The target was protein 38 of prophage pi2, from Lactobacillales, and the sequence used may be a single domain of it. The site considered here consisted of several strands and their neighbouring loops. The binder was a 123-residue nanobody, with three variable loops called CDR1, CDR2 and CDR3.

Target sequence: MNISELRETLGTLDIPVRYRAFNVGEVPGLPYLLYYTTDNQGTLKADNHNYAKVYNLTLELYSEEKDLELEEKLEALLDMNNIEYDTFESYLDTESMYEVAYDITI

Starting nanobody: QVQLQESGGGLVQAGGSLRVSCAASGRTIDRLNMAWFRQAPGKEREFLAAMNRFGDTSYGDSVRGRFTISRDYAKNSVDLQLDGLRPEDTAVYYCAAAGHGIGLDRPSLLGYWGQGTQVTVSS

Backbone model:
């Protein structure tokens, strides 16, 4: 799966989705999702050749309240595409929202 | 816990320049979305410039072309270069930040604030 196909898949969540950031004057409602590459140097190599590009990405889900249904929906999309993920959660006290981050490789 | 500290304010003559700096502690600036505002006595806070954690920048109309936002990873700071200063630029300059990257030009959406640094421009 490439990044363009990932974006299309994430679009099925029916929430605002953006690469990296919204424009400074743009204020989406909660929940919303950001995705971005954390690096692009993961290349699978063998016998002096590069065989495939591997992208490390972070998905960041923001919600006002803890939204287990939306998280399960996102995780099901990742599972259906054979994408493994590690998660960690933060609560942004001053902004009163949850951030759930998913580290993935595609 | 994120804390912000502004520095570099002072007195300068009209036409002069200053550099104000916002040092962050408790989180690296590549995990913060940061903005500069100013407030003159009796006025609302005015948006000046923003830099999201990815390095994208935005400027308020009144300062576009005169002020330049940048970041310094070694100091963990976001700095604002103030050029072509006028007496109307006299204000307290505030740094603000959020973990989210939306609405950086809106003070009500930013959760972390510095105490401010005074900039005074004499005629």
């Amino acid at each position: 799966m490439n990044i363009s196909e990932l974006r299309e898949t994430l679009g099925t969540l029916d929430i605002p989705v953006r690469y990296r950031a919204f424009n400074v004057g743009e204020v989406p409602g909660l929940p919303y999702l950001l995705y971005y590459t954390t690096d692009n140097q993961g290349t699978l190599k063998a016998d002096n050749h590069n065989y495939a590009k591997v992208y490390n990405l972070t998905l960041e889900l923001y919600s006002e309240e803890k939204d287990l249904e939306l998280e399960e929906k996102l995780e099901a999309l990742l599972d259906m595409n054979n994408i493994e993920y590690d998660t960690f959660e933060s609560y942004l006290d001053t902004e009163s929202m949850y951030e759930v981050a998913y580290d993935i490789t595609i | 816990q994120v804390q912000l500290q502004e520095s570099g304010g002072g007195l300068v003559q009209a036409g002069g320049s200053l550099r104000v700096s916002c040092a962050a502690s408790g989180r690296t600036i590549d995990r913060l979305n940061m903005a500069w505002f100013r407030q003159a006595p009796g006025k609302e806070r005015e948006f000046l410039a923003a830099m999201n954690r990815f390095g994208d920048t935005s400027y308020g109309d009144s300062v576009r072309g005169r002020f330049t936002i940048s970041r310094d990873y070694a100091k963990n700071s976001v700095d604002l270069q103030l050029d072509g200063l006028r007496p109307e630029d006299t204000a307290v300059y505030y740094c603000a930040a959020a973990g989210h990257g939306i609405g950086l030009d809106r003070p009500s959406l930013l959760g972390y604030w510095g105490q401010g640094t005074q900039v005074t421009v004499s005629s």

Residues are numbered sequentially along each chain, not by an antibody scheme. The target's strands contributed Tyr32, Leu34, Tyr36, Glu60, Tyr62, Ser90 to Leu92, Met97 and Glu99 to the site. Its loops contributed Arg20 to Phe22, Val24 to Leu30, and Asp93 to Glu95.

Nothing was measured at the bench: every structure and outcome here was computed. In each round, a script mutated the best design so far, the incumbent, and the variant was compared with it.

## Round 1: position 105

For glutamine in place of Asp105, in the binder's CDR3, predicted binding to the target was lower. The mutation removed a negative charge, but neither this variant nor the starting design could be placed reliably on the target, so no contact explained the drop. The starting design remained the incumbent.

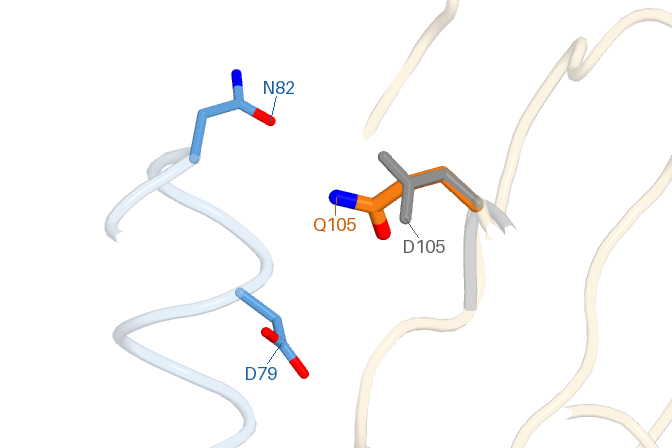
Glutamine (orange) in place of Asp105 (gray) near target Asp79 and Asn82 (blue), with the old binder laid onto the new pose. Throughout, dashed lines are the polar contacts of just the one model drawn; the description keeps to bonds found in a majority of the models.

## Round 2: position 102

When valine was put in place of Ile102 in CDR3, predicted affinity fell. Valine is similarly branched but one carbon smaller. With the binding geometry still uncertain, the loss could not be traced to packing, and isoleucine stayed.

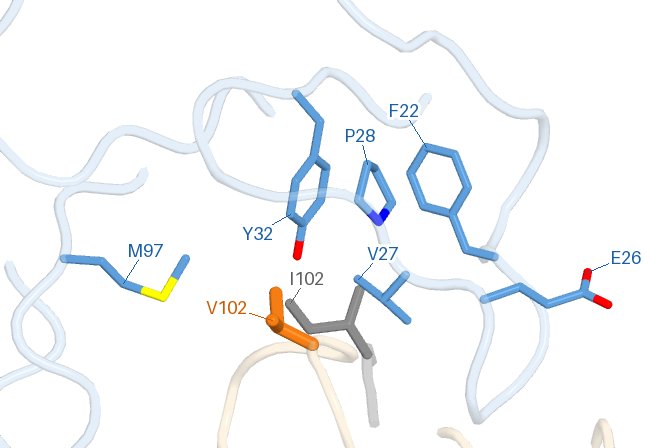
Valine in place of Ile102, with target Phe22, Val27, Pro28 and Tyr32.

## Round 3: position 102

With methionine in place of Ile102, the binder was predicted to underperform the incumbent. This longer, more flexible hydrophobic side chain brought no settled pose either, and it was set aside.

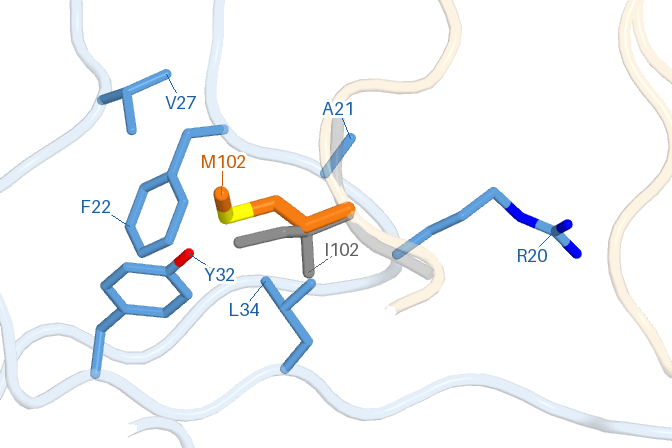
Methionine in place of Ile102 near target Phe22, Val27 and Tyr32, with the old binder laid onto the new pose.

## Round 4: position 104

For phenylalanine in place of Leu104 in CDR3, computed binding was lower. The aromatic ring added bulk without producing a dependable interface to interpret, and leucine was kept.

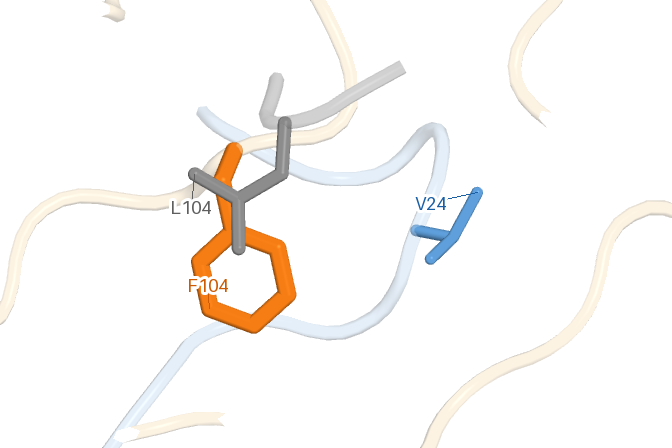
Phenylalanine in place of Leu104, with target Val24.

## Round 5: positions 99, 100 and 109

When CDR3 received asparagine in place of Gly99, tyrosine in place of His100 and tyrosine in place of Leu109, predicted affinity fell. All three side chains grew, but docking remained uncertain and none could be singled out. The incumbent stood.

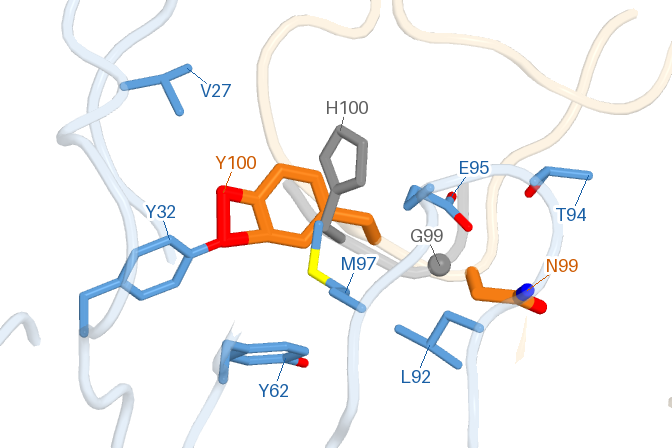
Tyrosine in place of His100 and asparagine in place of Gly99, with target Tyr32, Leu92, Glu95 and Met97.

## Round 6: positions 106, 108 and 111

With tyrosine in place of Arg106, glycine in place of Ser108 and alanine in place of Gly111, the binder underperformed the incumbent in the prediction. These CDR3 mutations altered both charge and flexibility, yet left no trustworthy contacts to explain the result. None was retained.

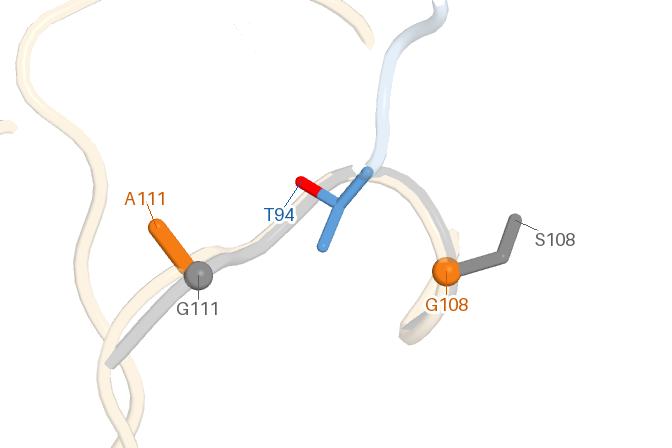
Alanine in place of Gly111 and glycine in place of Ser108, with target Thr94 and the old binder laid onto the new pose.

## Round 7: position 99

For histidine in place of Gly99 in CDR3, predicted binding was much higher. The binder now had a well-defined pose, in which His99 lay against target Leu92 and Glu95 and made a backbone hydrogen bond to Glu95.

Glycine has no side chain to pack and leaves a loop flexible, so histidine probably both supplied a contact surface and steadied CDR3. Asparagine had not achieved this in round 5, though its companion mutations clouded the comparison. The His99 design became the incumbent.

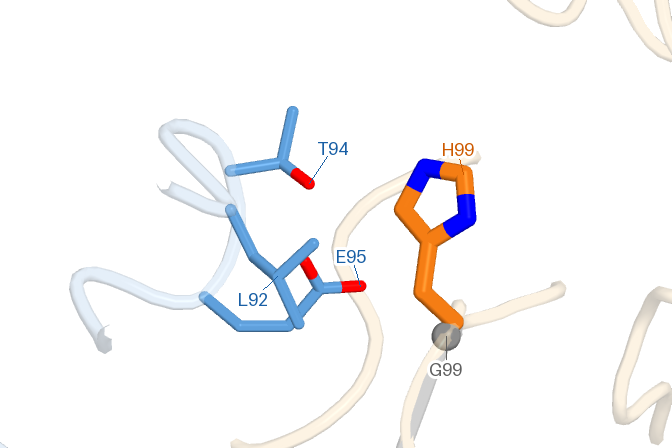
Histidine in place of Gly99, with target Leu92, Thr94 and Glu95.

## Round 8: positions 58, 98 and 105

When aspartate was put in place of Ser58, valine in place of Ala98 and isoleucine in place of Asp105, predicted affinity fell sharply. In the incumbent, Ser58 of CDR2 and Asp105 of CDR3 both rested on target Val24, while Ala98 of CDR3 met target Glu95.

The variant had no reliable pose. A new charge beside the valine, or branched side chains in tight spaces, could have been responsible. All three mutations were discarded.

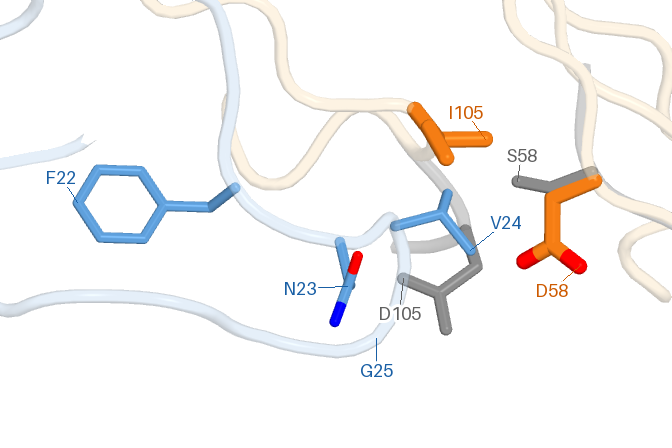
Isoleucine in place of Asp105 and aspartate in place of Ser58 near target Phe22 to Gly25, with the variant laid onto the earlier design's pose.

## Round 9: position 109

With lysine in place of Leu109 in CDR3, the binder was predicted to fall far short of the incumbent. Leucine had made a hydrophobic contact with target Val27, and with lysine the pose became uncertain. A charged group is costly to bury against a nonpolar partner, which plausibly explained the loss. Leucine stayed.

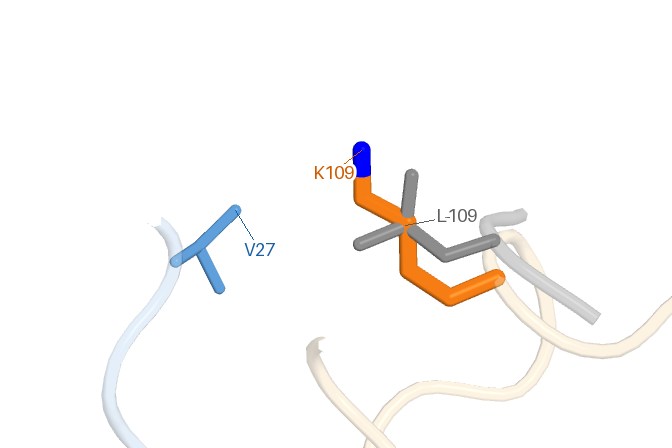
Lysine in place of Leu109, with target Val27.

## Round 10: position 103

For serine in place of Gly103 in CDR3, modelled binding was much lower. Glycine had only grazed target Val24, Glu26 and Val27, yet the variant could not be docked with confidence. A lightly touching residue can still matter: the loop may have needed glycine's backbone angles, or lacked room for a side chain. Glycine was kept.

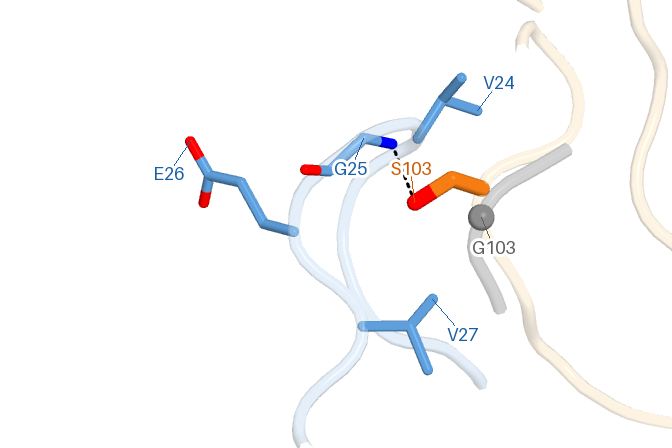
Serine in place of Gly103, with target Val24 to Val27.

## Round 11: positions 52, 56 and 102

When the binder took glycine in place of Asn52, asparagine in place of Asp56 and alanine in place of Ile102, predicted affinity dropped steeply. In CDR2, Asn52 had brushed target Ala21, and Asp56 had formed a salt bridge with target Arg20. In CDR3, Ile102 had nestled against target Phe22, Pro28 and Tyr32.

Neutralizing the aspartate and shortening the isoleucine could each have contributed, but their effects were not separable. The variant lacked a firm pose and was dropped.

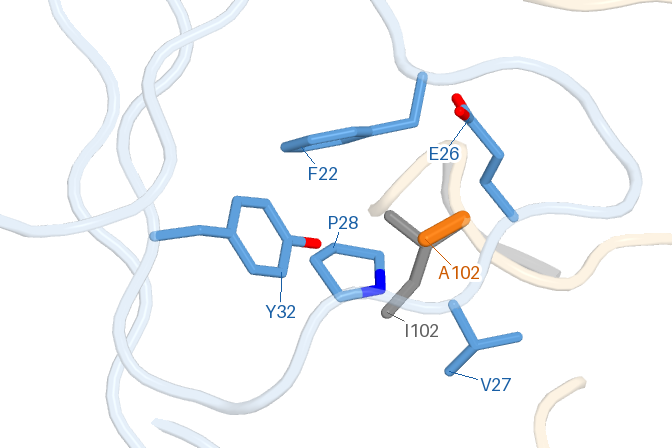
Alanine in place of Ile102, with target Phe22, Pro28 and Tyr32.

## Round 12: position 102

With methionine in place of Ile102, the binder was predicted to outperform the incumbent. Methionine kept isoleucine's contacts with target Pro28 and Tyr32, gave up Phe22, and reached Val27, Gly29 and Leu30. Elsewhere, binder Phe47 settled against target Val24, while binder His99 and His100 gained hydrogen bonds to target Glu95, the latter a backbone bond.

The same mutation had lost in round 3, when the binder still carried Gly99. A flexible hydrophobic chain could follow this target loop, but apparently that helped only once His99 had positioned CDR3. Met102 was carried forward.

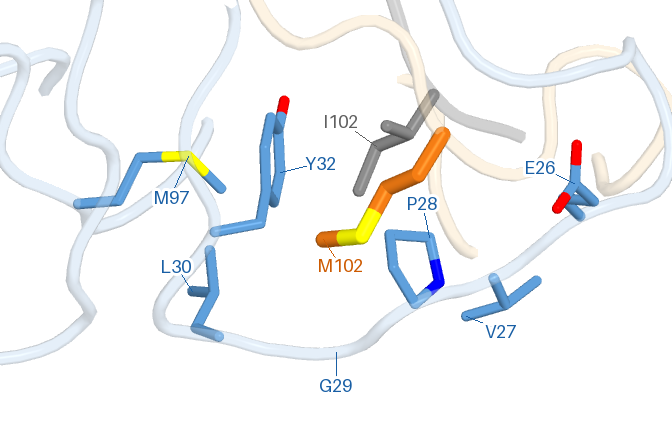
Methionine in place of Ile102, with target Val27 to Leu30 and Tyr32.

## Round 13: positions 54, 58 and 105

For proline in place of Phe54, glycine in place of Ser58 and asparagine in place of Asp105, predicted binding was far lower. Phe54 of CDR2 had leaned on target Arg20 and Tyr36 and made a backbone hydrogen bond to Arg20. Binder Ser58 and Asp105 had both touched target Val24.

No convincing pose survived. Proline removes the aromatic ring and constrains the backbone, making it a reasonable suspect, but it was not tested alone. The incumbent was unchanged.

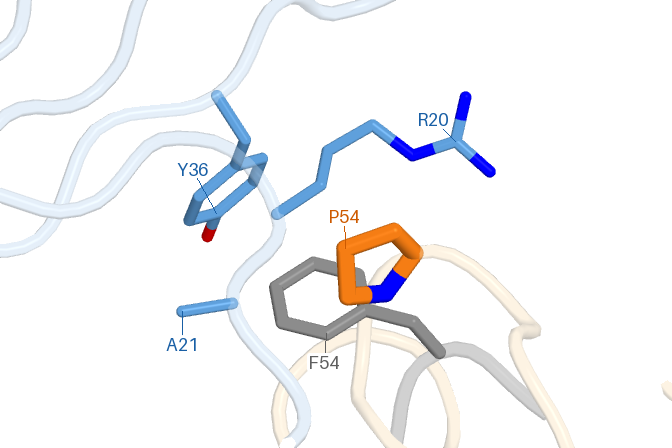
Proline in place of Phe54, with target Arg20, Ala21 and Tyr36.

## Round 14: position 53

When leucine was put in place of Arg53 in CDR2, predicted affinity fell heavily. Arginine had formed a salt bridge with target Glu60, which leucine cannot do, and the pose lost its definition. This part of the site appeared to need a positive partner, so arginine remained.

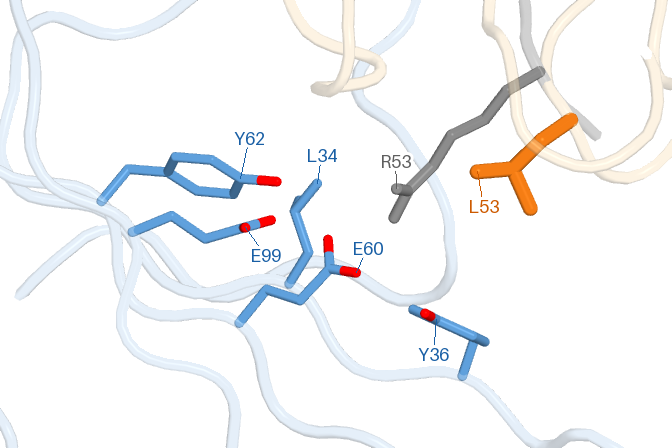
Leucine in place of Arg53, with target Tyr36, Glu60 and Glu99.

## Round 15: positions 29, 108 and 111

With proline in place of Ile29, aspartate in place of Ser108 and alanine in place of Gly111, the binder outperformed the incumbent in the prediction. Position 29 in CDR1 and position 108 in CDR3 had no persistent target contact before or after. Gly111 of CDR3 had only skimmed target Thr94, whereas alanine fitted against Thr94 and Glu95.

CDR1 also gained contacts: binder Arg27 hydrogen-bonded to the backbone of target Tyr91, and binder Arg31 formed salt bridges with target Glu60 and Glu99. Proline may have stiffened CDR1 in a useful shape while alanine filled a small gap. No mutation could take sole credit, and Ala111 had been part of a losing set in round 6. All three entered the incumbent.

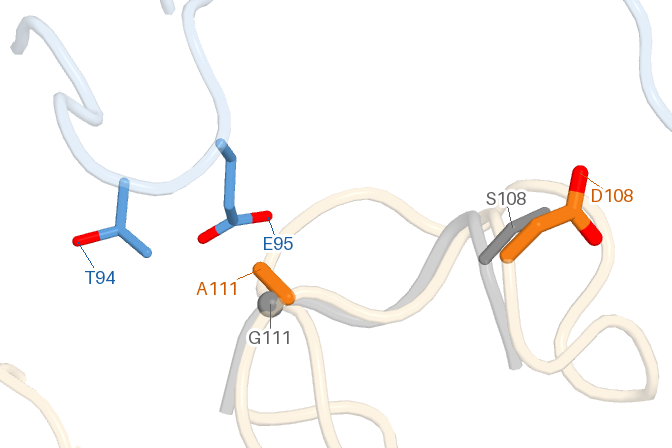
Alanine in place of Gly111 and aspartate in place of Ser108, with target Thr94 and Glu95.

## Round 16: position 53

For serine in place of Arg53, computed binding was much lower. Arginine had by now added a hydrogen bond with target Tyr36 to its Glu60 salt bridge, and without it the binder had no secure placement. Both hydrophobic leucine and small, polar serine had failed here, suggesting a need for arginine's reach and charge. Arg53 stayed.

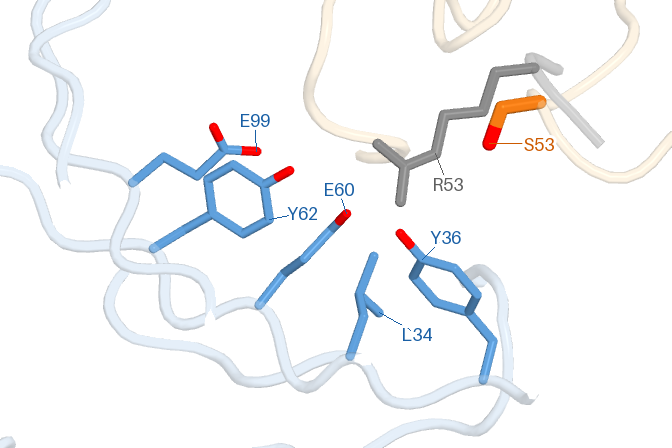
Serine in place of Arg53, with target Tyr36, Glu60 and Glu99.

## Round 17: positions 27, 56 and 109

When tyrosine was put in place of Arg27, asparagine in place of Asp56 and isoleucine in place of Leu109, predicted affinity fell a long way. Binder Arg27 had bonded to the backbone of target Tyr91, and binder Leu109 had covered target Val27. Binder Asp56 now only brushed target Arg20, so its earlier salt bridge was an unlikely explanation.

The pose became unreliable, perhaps through loss of the arginine's hydrogen bond or a poorer fit of isoleucine's branch. The set was rejected.

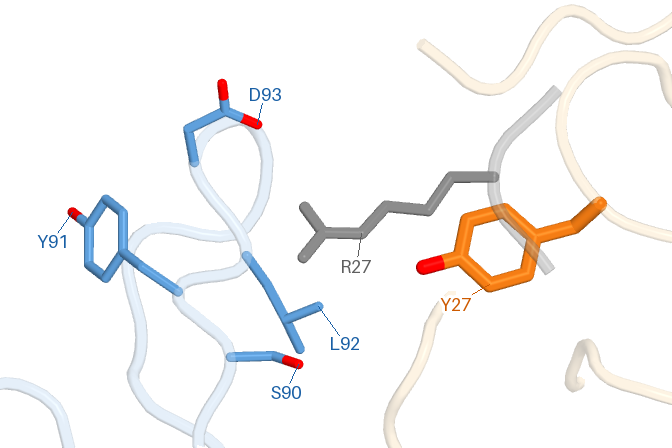
Tyrosine in place of Arg27 near target Ser90 to Asp93, with the variant laid onto the earlier design's pose.

## Round 18: positions 27, 105 and 112

With tyrosine in place of Arg27, glutamate in place of Asp105 and tryptophan in place of Tyr112, the binder was predicted to trail the incumbent badly. Binder Tyr27 made no lasting contact to replace the bond to target Tyr91. Binder Glu105 still touched target Val24, while Trp112 of CDR3 kept tyrosine's contact with target Thr94 but lost Glu95.

The middle of CDR3 loosened too. Binder Gly101 lost its backbone hydrogen bond to target Tyr32, Met102 left target Gly29, and Leu104 lost its main-chain pairing with target Val24. The bulkier residues may have displaced the loop, though no single cause was isolated. None was kept.

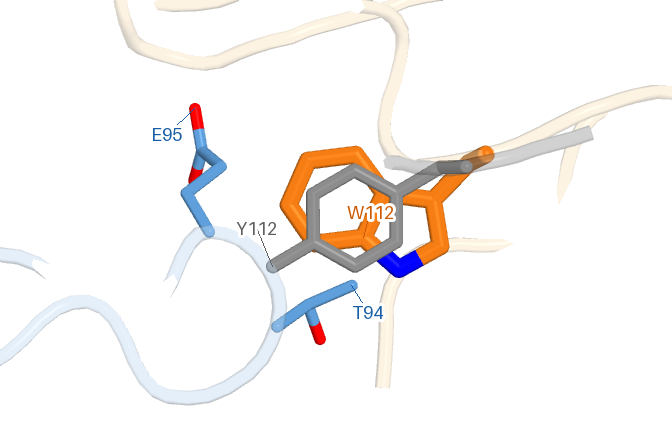
Tryptophan in place of Tyr112, with target Thr94 and Glu95.

## The resulting design

The best design was that of round 15, carrying Pro29, His99, Met102, Asp108 and Ala111. It had a confidently modelled interface and was predicted to bind far better than the starting nanobody.

Final sequence: QVQLQESGGGLVQAGGSLRVSCAASGRTPDRLNMAWFRQAPGKEREFLAAMNRFGDTSYGDSVRGRFTISRDYAKNSVDLQLDGLRPEDTAVYYCAAAHHGMGLDRPDLLAYWGQGTQVTVSS

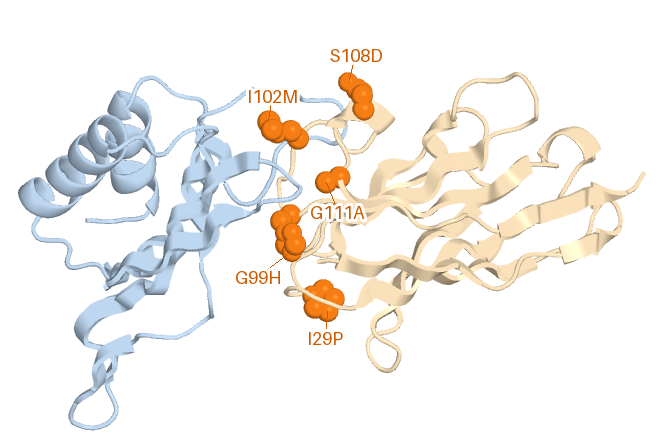
The final complex, with the target pale blue, the binder pale orange and the side chains that differ from the start as orange spheres.

## What this target wants from a binder

The predictions favored a CDR3 that spanned two target loops. Around target Leu92 to Glu95, they favored histidine at binder position 99, the largest gain of any round, supported by His100, a small Ala111 and an aromatic Tyr112. Along target Val24 to Tyr32, they favored flexible, hydrophobic methionine at 102 once His99 was present, glycine at 103 and leucine at 109. Binder residues 101, 103 and 104 held this stretch through backbone hydrogen bonds, so loop shape probably mattered as much as side-chain chemistry.

Beside CDR3, the predictions favored positive charge facing target Glu60 and Glu99, supplied by binder Arg53 and Arg31. Binder Phe54 against target Arg20 and Tyr36, and binder Arg27 at the Tyr91 backbone, also looked worth keeping, though both were changed only alongside other residues.

The clearest things to avoid were a neutral replacement for Arg53, a positive charge at binder position 109 and even a small side chain at 103. Every variant that replaced binder Asp105 also lost, although only one of them changed it alone.